User: The target is a PTS EIIA type-4 domain-containing protein from Caldithrix abyssi: MAAIGIVITHGNLAREMIETTQKFVDAKKDMYVFSNQKEALATITHEVVCLCEEHRKSTVFIFTDLVGGSCWQAAFRVKKEHHDVKILGGVNLPMLISFAMNRERLKGDELLHKVLEDGQKAIRVIE

The starting minibinder is: SNLDNLTLVRIFDITVVVEGEIVKQTVFVLRDPDGLLYAFVDAHIVDKGKSFVTADEDNPVATFDEALEDAVRQVRDYLNQ

Predicted complex (target, then binder):
């Protein structure tokens, strides 16, 4: 089963990132967005746990904005109940593009390493 | 609550022997507005390929050394349940 993606951020960031990613690759299939402005974090945690239970045959990837922030803490709490969940904090557009492009072909840790590598390699300086 | 305003202040990567297991831990140290520290732990049991996370949000500590000690205690408690 292809991996599913969940994006949890402050404000409208998750929605805007998915809409932007959609311009490059289909990023709405099996992708779910949550905002700490629209729902309490306990509600987000519960809904994400429900998604994990509905998709037991899929690896769940949770993308968050600030590592250590409230959205990341919600993802961390989900992982306490569902240890196979992968958390990527500090999400950027290259991570989401890579996930959407590769989630059907790659699985588990291979997908995790690819998404992380692509996100990191896109952070470049031109002096 | 103070937990709503935690910020990441440091990340430690440590390897310790806990309950006879070699455990690699990434310890995310978060700080609340009062300066108290919380250890959020991502742990990997090297020889078994098993990972888990643990946090103790009710028992913050005052120093980084205490946060690392708390991280090890949390892993020990997890392994003994």
């Amino acid at each position: 089963m292809a991996a599913i993606g969940i994006v949890i951020t402050h404000g409208n960031l998750a929605r805007e990132m998915i809409e932007t990613t959609q311009k490059f690759v289909d990023a709405k299939k099996d992708m779910y967005v949550f905002s700490n402005q629209k729902e309490a974090l306990a509600t987000i945690t519960h809904e994400v746990v429900c998604l994990c239970e509905e998709h037991r045959k899929s690896t769940v990837f949770i993308f968050t904005d600030l590592v250590g922030g409230s959205c990341w803490q919600a993802a961390f709490r989900v992982k306490k109940e569902h240890h196979d969940v992968k958390i990527l904090g500090g999400v950027n557009l290259p991570m989401l593009i890579s996930f959407a492009m590769n989630r059907e072909r790659l699985k588990g840790d291979e997908l995790l390493h690819k998404v992380l590598e692509d996100g990191q390699k896109a952070i470049r300086v031109i002096e | 609550s103070n937990l709503d305003n935690l910020t990441l202040v440091r990340i430690f990567d440590i390897t310790v022997v806990v309950e006879g297991e070699i455990v690699k831990q990434t310890v995310f140290v978060l700080r609340d507005p009062d300066g108290l520290l919380y250890a959020f732990v991502d742990a990997h049991i090297v020889d078994k390929g098993k990972s888990f996370v643990t946090a103790d949000e009710d028992n913050p500590v005052a120093t980084f050394d205490e946060a690392l000690e708390d991280a090890v205690r949390q892993v020990r408690d997890y392994l003994n349940q």

Where do they meet?

Advisor: The modelled site comprises the target's loop residues Val67 and Gly68 and a helical surface bearing Trp72, Gln73, Phe76, Arg77, Lys79 and Lys80. The binder covers it with mostly hydrophobic side chains from its strands and loops. All structures and outcomes here are computed, with no affinity measurements behind them. Each trial makes substitutions in the best binder so far, the baseline, and is compared with it.

User: Binder Leu8 touches target Val67, Leu30 touches target Gly68 and Gln73, and Ala55 touches target Phe76. What do Leu8Asp, Leu30His and Ala55Leu do together?

Advisor: They are expected to reduce affinity sharply, and no reliable bound arrangement emerges. Making two packing leucines polar may be responsible, but the substitutions cannot be separated.

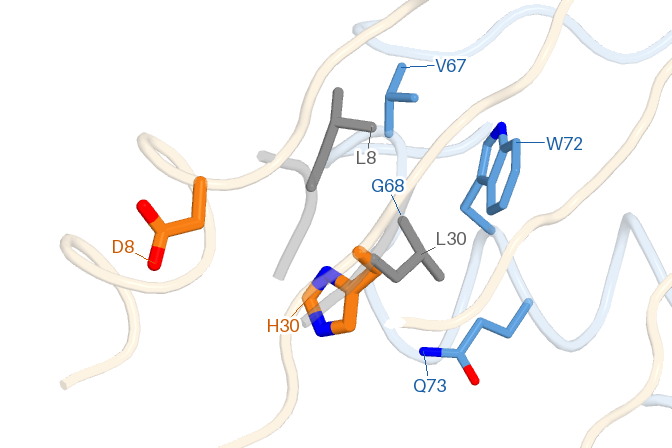
Leu30His and Leu8Asp are laid onto the earlier pose near target Val67, Gly68, Trp72 and Gln73, with old side chains gray, new ones orange and target residues blue. Only one of the repeated predictions is pictured each time, with dashes for its possible hydrogen bonds; the discussion ignores those that don't recur across predictions.

User: What about Ser1Asp, at a loop position without steady target contact?

Advisor: Predicted affinity is essentially unchanged. The aspartate finds no partner either, and the starting design remains the baseline.

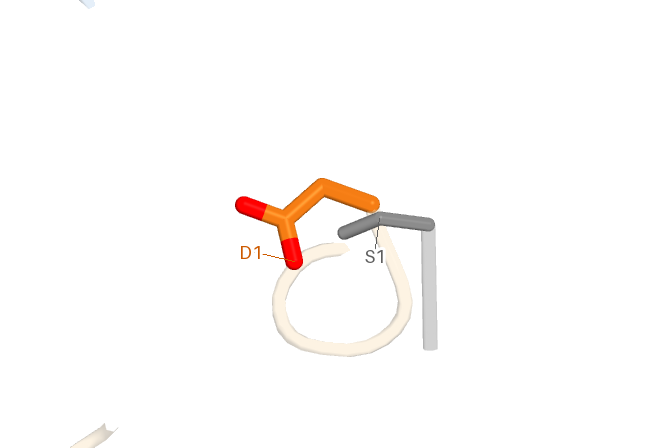
Ser1Asp is shown with no target residue close enough to draw.

User: And Leu30Phe, where the second strand meets target Gly68 and Gln73?

Advisor: This is expected to enhance affinity and becomes the baseline. Phenylalanine keeps both contacts and reaches target Trp72, suggesting useful aromatic packing. The backbones of binder Leu3 and Leu6 gain hydrogen bonds to target Arg77 and Gln73, respectively, and binder Leu8 shifts from target Val67 to Gly68. Binder Phe40 loses contact with target Trp72, as does binder Ala55 with target Phe76.

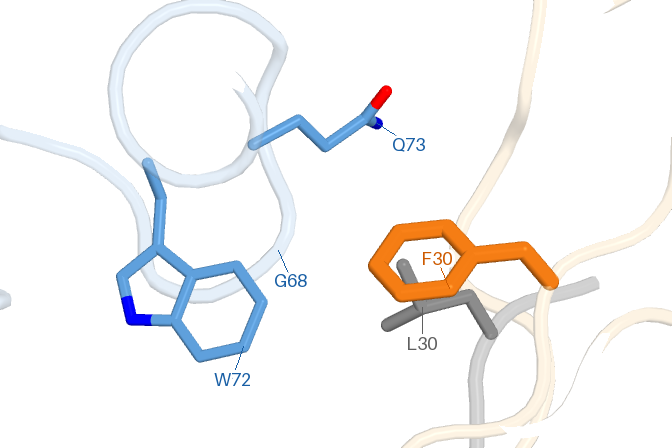
Leu30Phe is shown beside target Gly68, Trp72 and Gln73.

User: In the binder's fourth strand, Val53 rests against target Phe76, Lys79 and Lys80, and Thr54 grazes Phe76. Binder Ala55 has a backbone hydrogen bond to target Lys80. How do Val53Asn, Thr54Val and Ala55Ile fare?

Advisor: Together they are expected to reduce affinity greatly, leaving no dependable pose. Asparagine may be too polar to replace the valine's packing, though this trial does not isolate it.

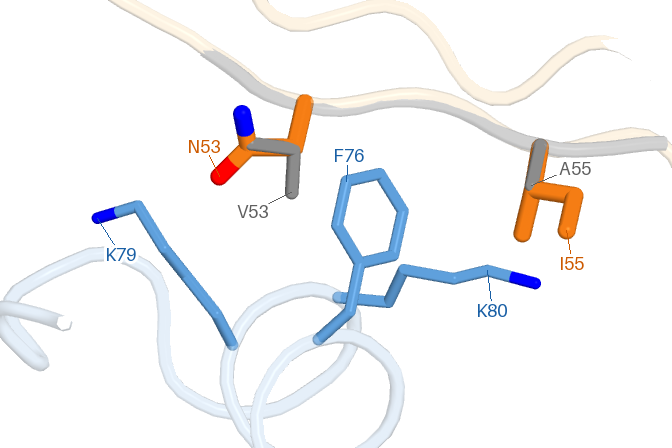
Val53Asn and Ala55Ile are overlaid on the earlier pose near target Phe76, Lys79 and Lys80.

User: What of Leu6His, Phe40Ile and Ala55Gln? The two loop residues make backbone hydrogen bonds to target Gln73 and Lys80, while Phe40, in the binder's third strand, touches target Phe76.

Advisor: A large loss of affinity is expected, and the binder cannot be confidently placed. Removing an aromatic partner of target Phe76 is one possible cause.

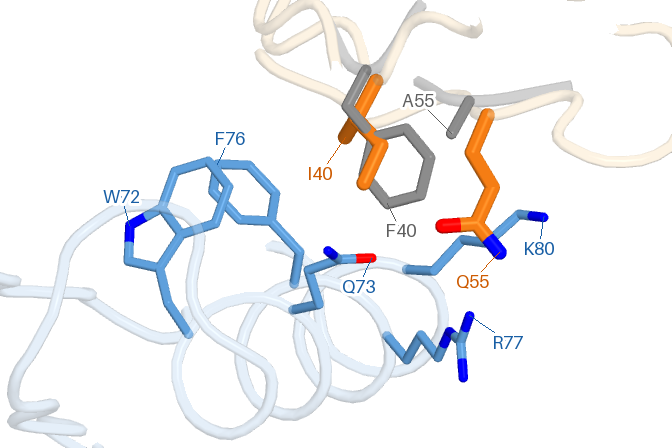
Phe40Ile and Ala55Gln appear with target Trp72, Gln73, Phe76, Arg77 and Lys80.

User: Binder loop residue Glu57 forms salt bridges with target Arg77 and Lys80. Does Glu57Asp matter?

Advisor: It is expected to leave affinity about the same, so the baseline stays. The shorter acid bridges only to Arg77, and binder Leu3 loses its hydrogen bond, suggesting that both lost interactions are dispensable here.

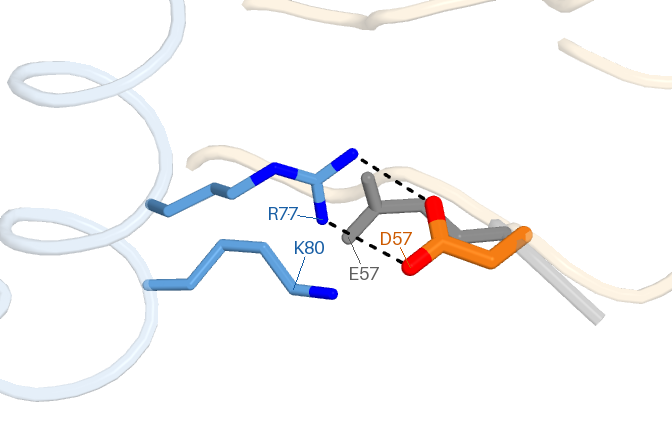
Glu57Asp appears beside target Arg77 and Lys80.

User: Binder Phe30 covers target Gly68, Trp72 and Gln73, while binder Phe40 and, faintly, Thr54 touch target Phe76. What happens with Phe30Leu, Phe40Tyr and Thr54Met?

Advisor: The combination is expected to reduce affinity. Tyrosine contacts target Trp72 and Phe76, and methionine only brushes Phe76. Leucine retains just Gly68, and the hydrogen bonds from binder Leu3 and Leu6 disappear. Undoing Leu30Phe plausibly contributes.

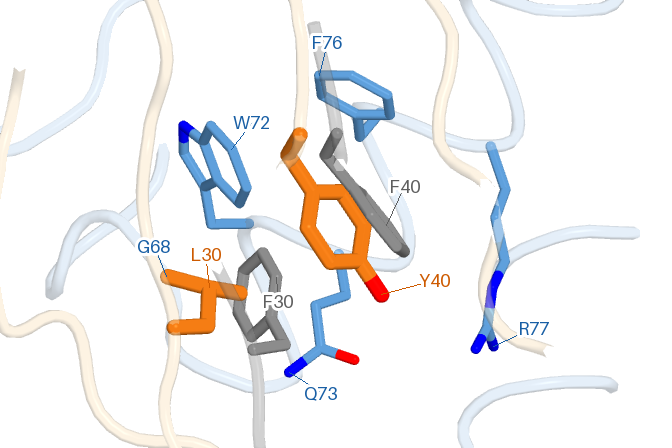
Phe30Leu and Phe40Tyr are shown with target Gly68, Trp72, Gln73, Phe76 and Arg77.

User: And Leu6Phe, where the binder's backbone bonds to target Gln73?

Advisor: Expected affinity falls. That bond survives, but binder Leu3 trades its hydrogen bond for packing against target Leu41 and Arg77, and binder Glu57 loses its bridge to target Lys80. The bulkier ring may displace its loop.

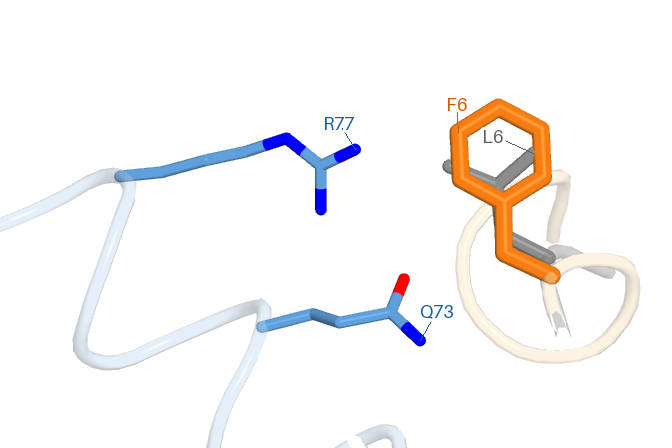
Leu6Phe is drawn near target Gln73 and Arg77.

User: Binder Phe30 lies against target Gly68, Trp72 and Gln73, Val53 against target Phe76, Lys79 and Lys80, and Ala55 bonds to that last lysine. What about Phe30Glu, Val53Lys and Ala55Ser?

Advisor: These are expected to reduce affinity severely, with no convincing complex. Charges are costly to bury, which may explain the result, although no single substitution can be blamed.

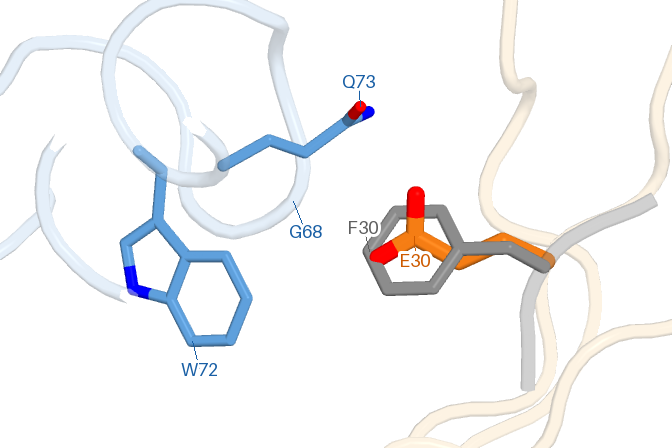
Phe30Glu is placed on the earlier pose beside target Gly68, Trp72 and Gln73.

User: How about Leu3Ala, Leu6Met and Val53Ile? The leucines' backbones bond to target Arg77 and Gln73, and the valine meets target Phe76, Lys79 and Lys80.

Advisor: The set is expected to reduce affinity greatly. Methionine and isoleucine preserve their predecessors' contacts, but alanine only skims target Gln73 and Arg77, and binder Glu57 loses its bridge to target Lys80. These modest changes do not explain so large a drop.

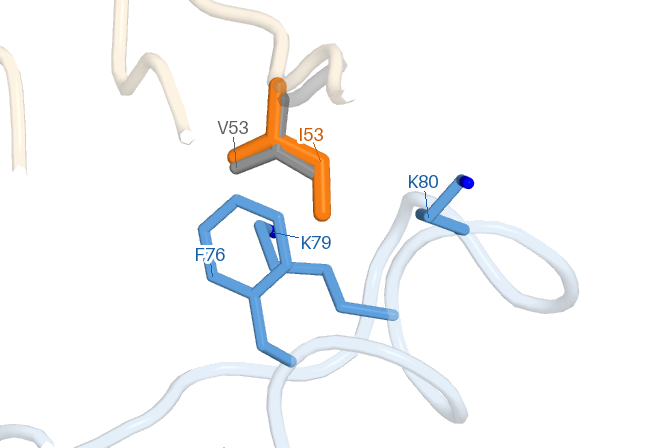
Val53Ile appears with target Phe76, Lys79 and Lys80.

User: Binder Leu3 bonds to target Arg77, Val41 in the third strand grazes target Phe76, and Glu57 pairs with target Arg77 and Lys80. What follows from Leu3Ser, Val41Leu and Glu57Asp?

Advisor: A steep decline in affinity is expected, without a trustworthy pose. Since Glu57Asp alone is neutral, the other substitutions or their combination are likelier causes.

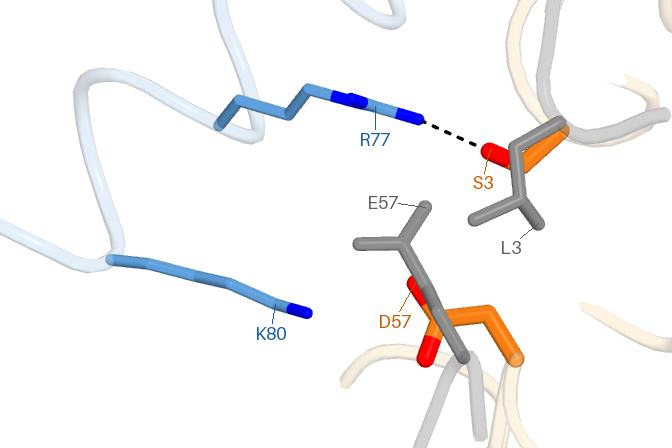
Glu57Asp and Leu3Ser are shown with target Arg77 and Lys80.

User: What does Val41Trp do alone, given that the valine hardly reaches target Phe76?

Advisor: It is expected to reduce affinity drastically, and the binder has no reliable placement. Target contacts do not account for this. Perhaps tryptophan disrupts the binder's own packing.

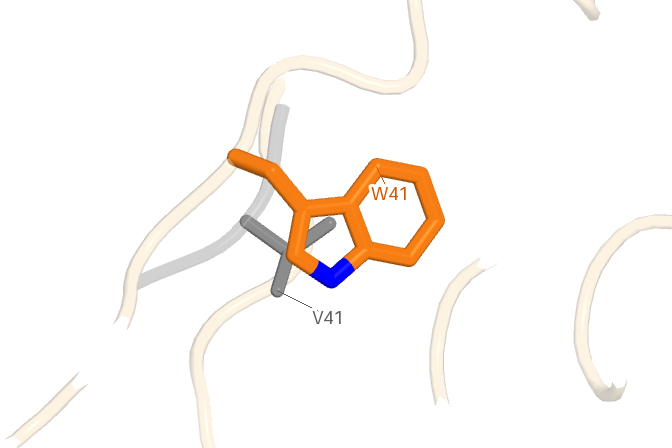
Val41Trp is shown with no target residue near enough to include.

User: And Phe30Ser, replacing the ring against target Gly68, Trp72 and Gln73?

Advisor: Expected affinity drops sharply, with no dependable complex. Small, polar serine presumably cannot cover this patch as leucine or phenylalanine can. The baseline still carries only Leu30Phe.

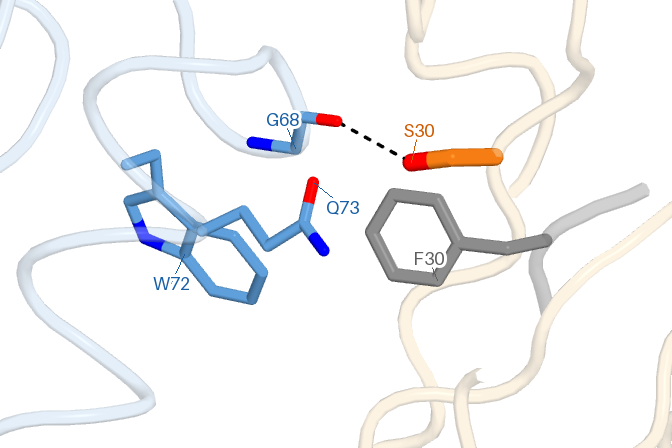
Phe30Ser is drawn beside target Gly68, Trp72 and Gln73.

User: Binder Phe40 rests on target Phe76. How does Phe40Trp fare?

Advisor: That substitution is expected to enhance affinity and joins the baseline. Tryptophan spans target Trp72, Gln73, Phe76 and Arg77, so its larger ring system probably covers the helix more fully.

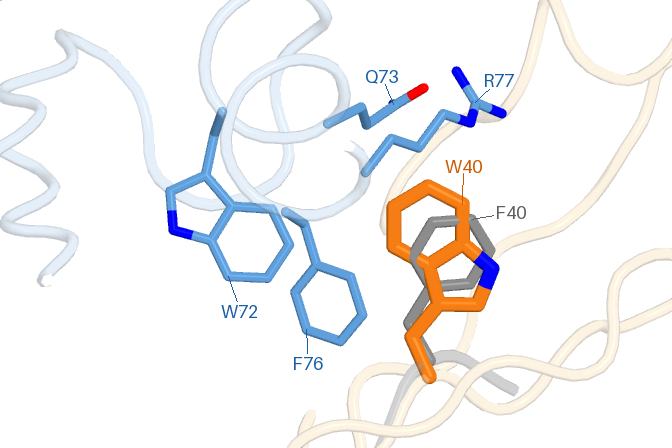
Phe40Trp appears with target Trp72, Gln73, Phe76 and Arg77.

User: What about Gln25Met, Ala55Leu and Glu57Asp? Binder Gln25, in the second strand, lacks steady target contact. Binder Ala55 touches and hydrogen-bonds to target Lys80, and Glu57 bridges to target Arg77 and Lys80.

Advisor: Jointly they are expected to enhance affinity, and all three are carried forward. Leucine packs against target Phe76, Arg77 and Lys80, aspartate keeps the Arg77 bridge, and methionine has no steady partner. Binder Leu8 gains target Val67, binder Phe28 gains target Phe76, and binder Ser51 makes a backbone hydrogen bond to target His83, while binder Leu3 loses its bond. Added packing at position 55 is a plausible cause, but it is not isolated, and Ala55Leu also appears in the unfavorable first trial.

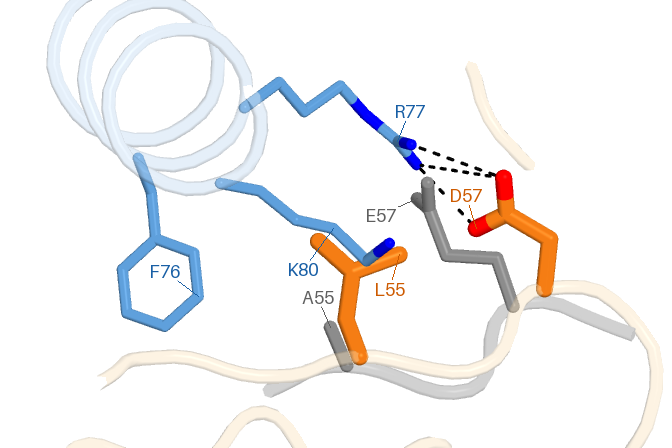
Ala55Leu and Glu57Asp are shown near target Phe76, Arg77 and Lys80.

User: And Ser51Gln, at the fourth-strand position bonded to target His83?

Advisor: Little change in affinity is expected, so serine stays. Glutamine hydrogen-bonds to target Lys79 instead, apparently an even trade.

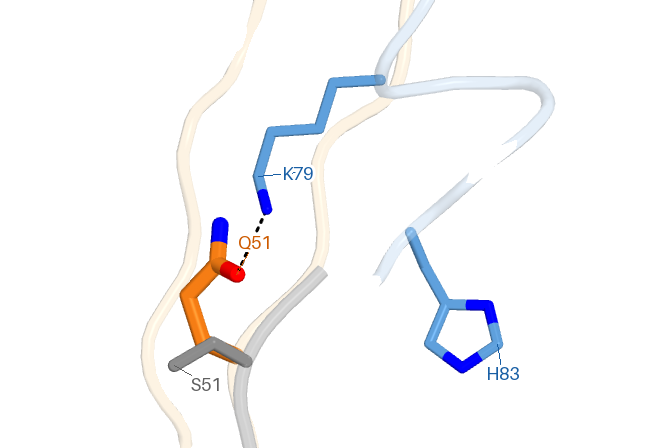
Ser51Gln is drawn with target Lys79 and His83.

User: Which design is best overall?

Advisor: The one carrying Gln25Met, Leu30Phe, Phe40Trp, Ala55Leu and Glu57Asp, with a confidently modelled interface and much higher expected affinity than the start: SNLDNLTLVRIFDITVVVEGEIVKMTVFVFRDPDGLLYAWVDAHIVDKGKSFVTLDDDNPVATFDEALEDAVRQVRDYLNQ

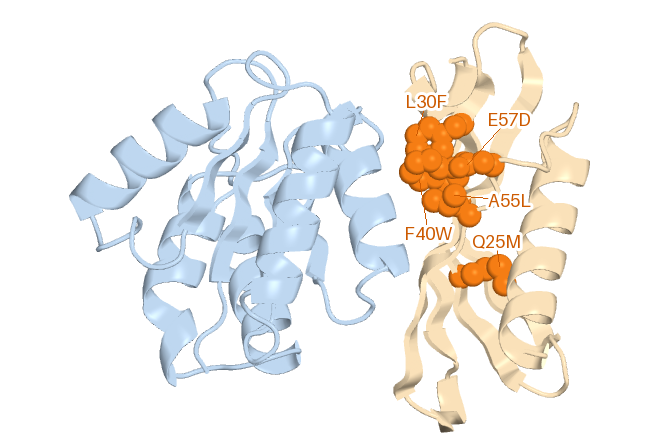
The final complex shows the target in pale blue and the binder in pale orange, with side chains that differ from the start as orange spheres.

User: What does this target want from a binder?

Advisor: The predictions favor an aromatic center, with binder Phe30 over target Gly68, Trp72 and Gln73, and binder Trp40 along the target helix from Trp72 to Arg77. Single substitutions support both choices. Around them, hydrophobic binder residues Leu8, Phe28, Val53 and Leu55 extend the packing from target Val67 to Lys80, though their individual contributions are untested. Either acid at binder position 57 can pair with target Arg77, and binder positions 6 and 51 supply backbone hydrogen bonds.

The predictions disfavor serine at binder position 30, phenylalanine at 6 and tryptophan at 41, even though position 41 scarcely meets the target. Less directly, the combined substitutions argue against polar or charged side chains at packing positions 8, 30 and 53.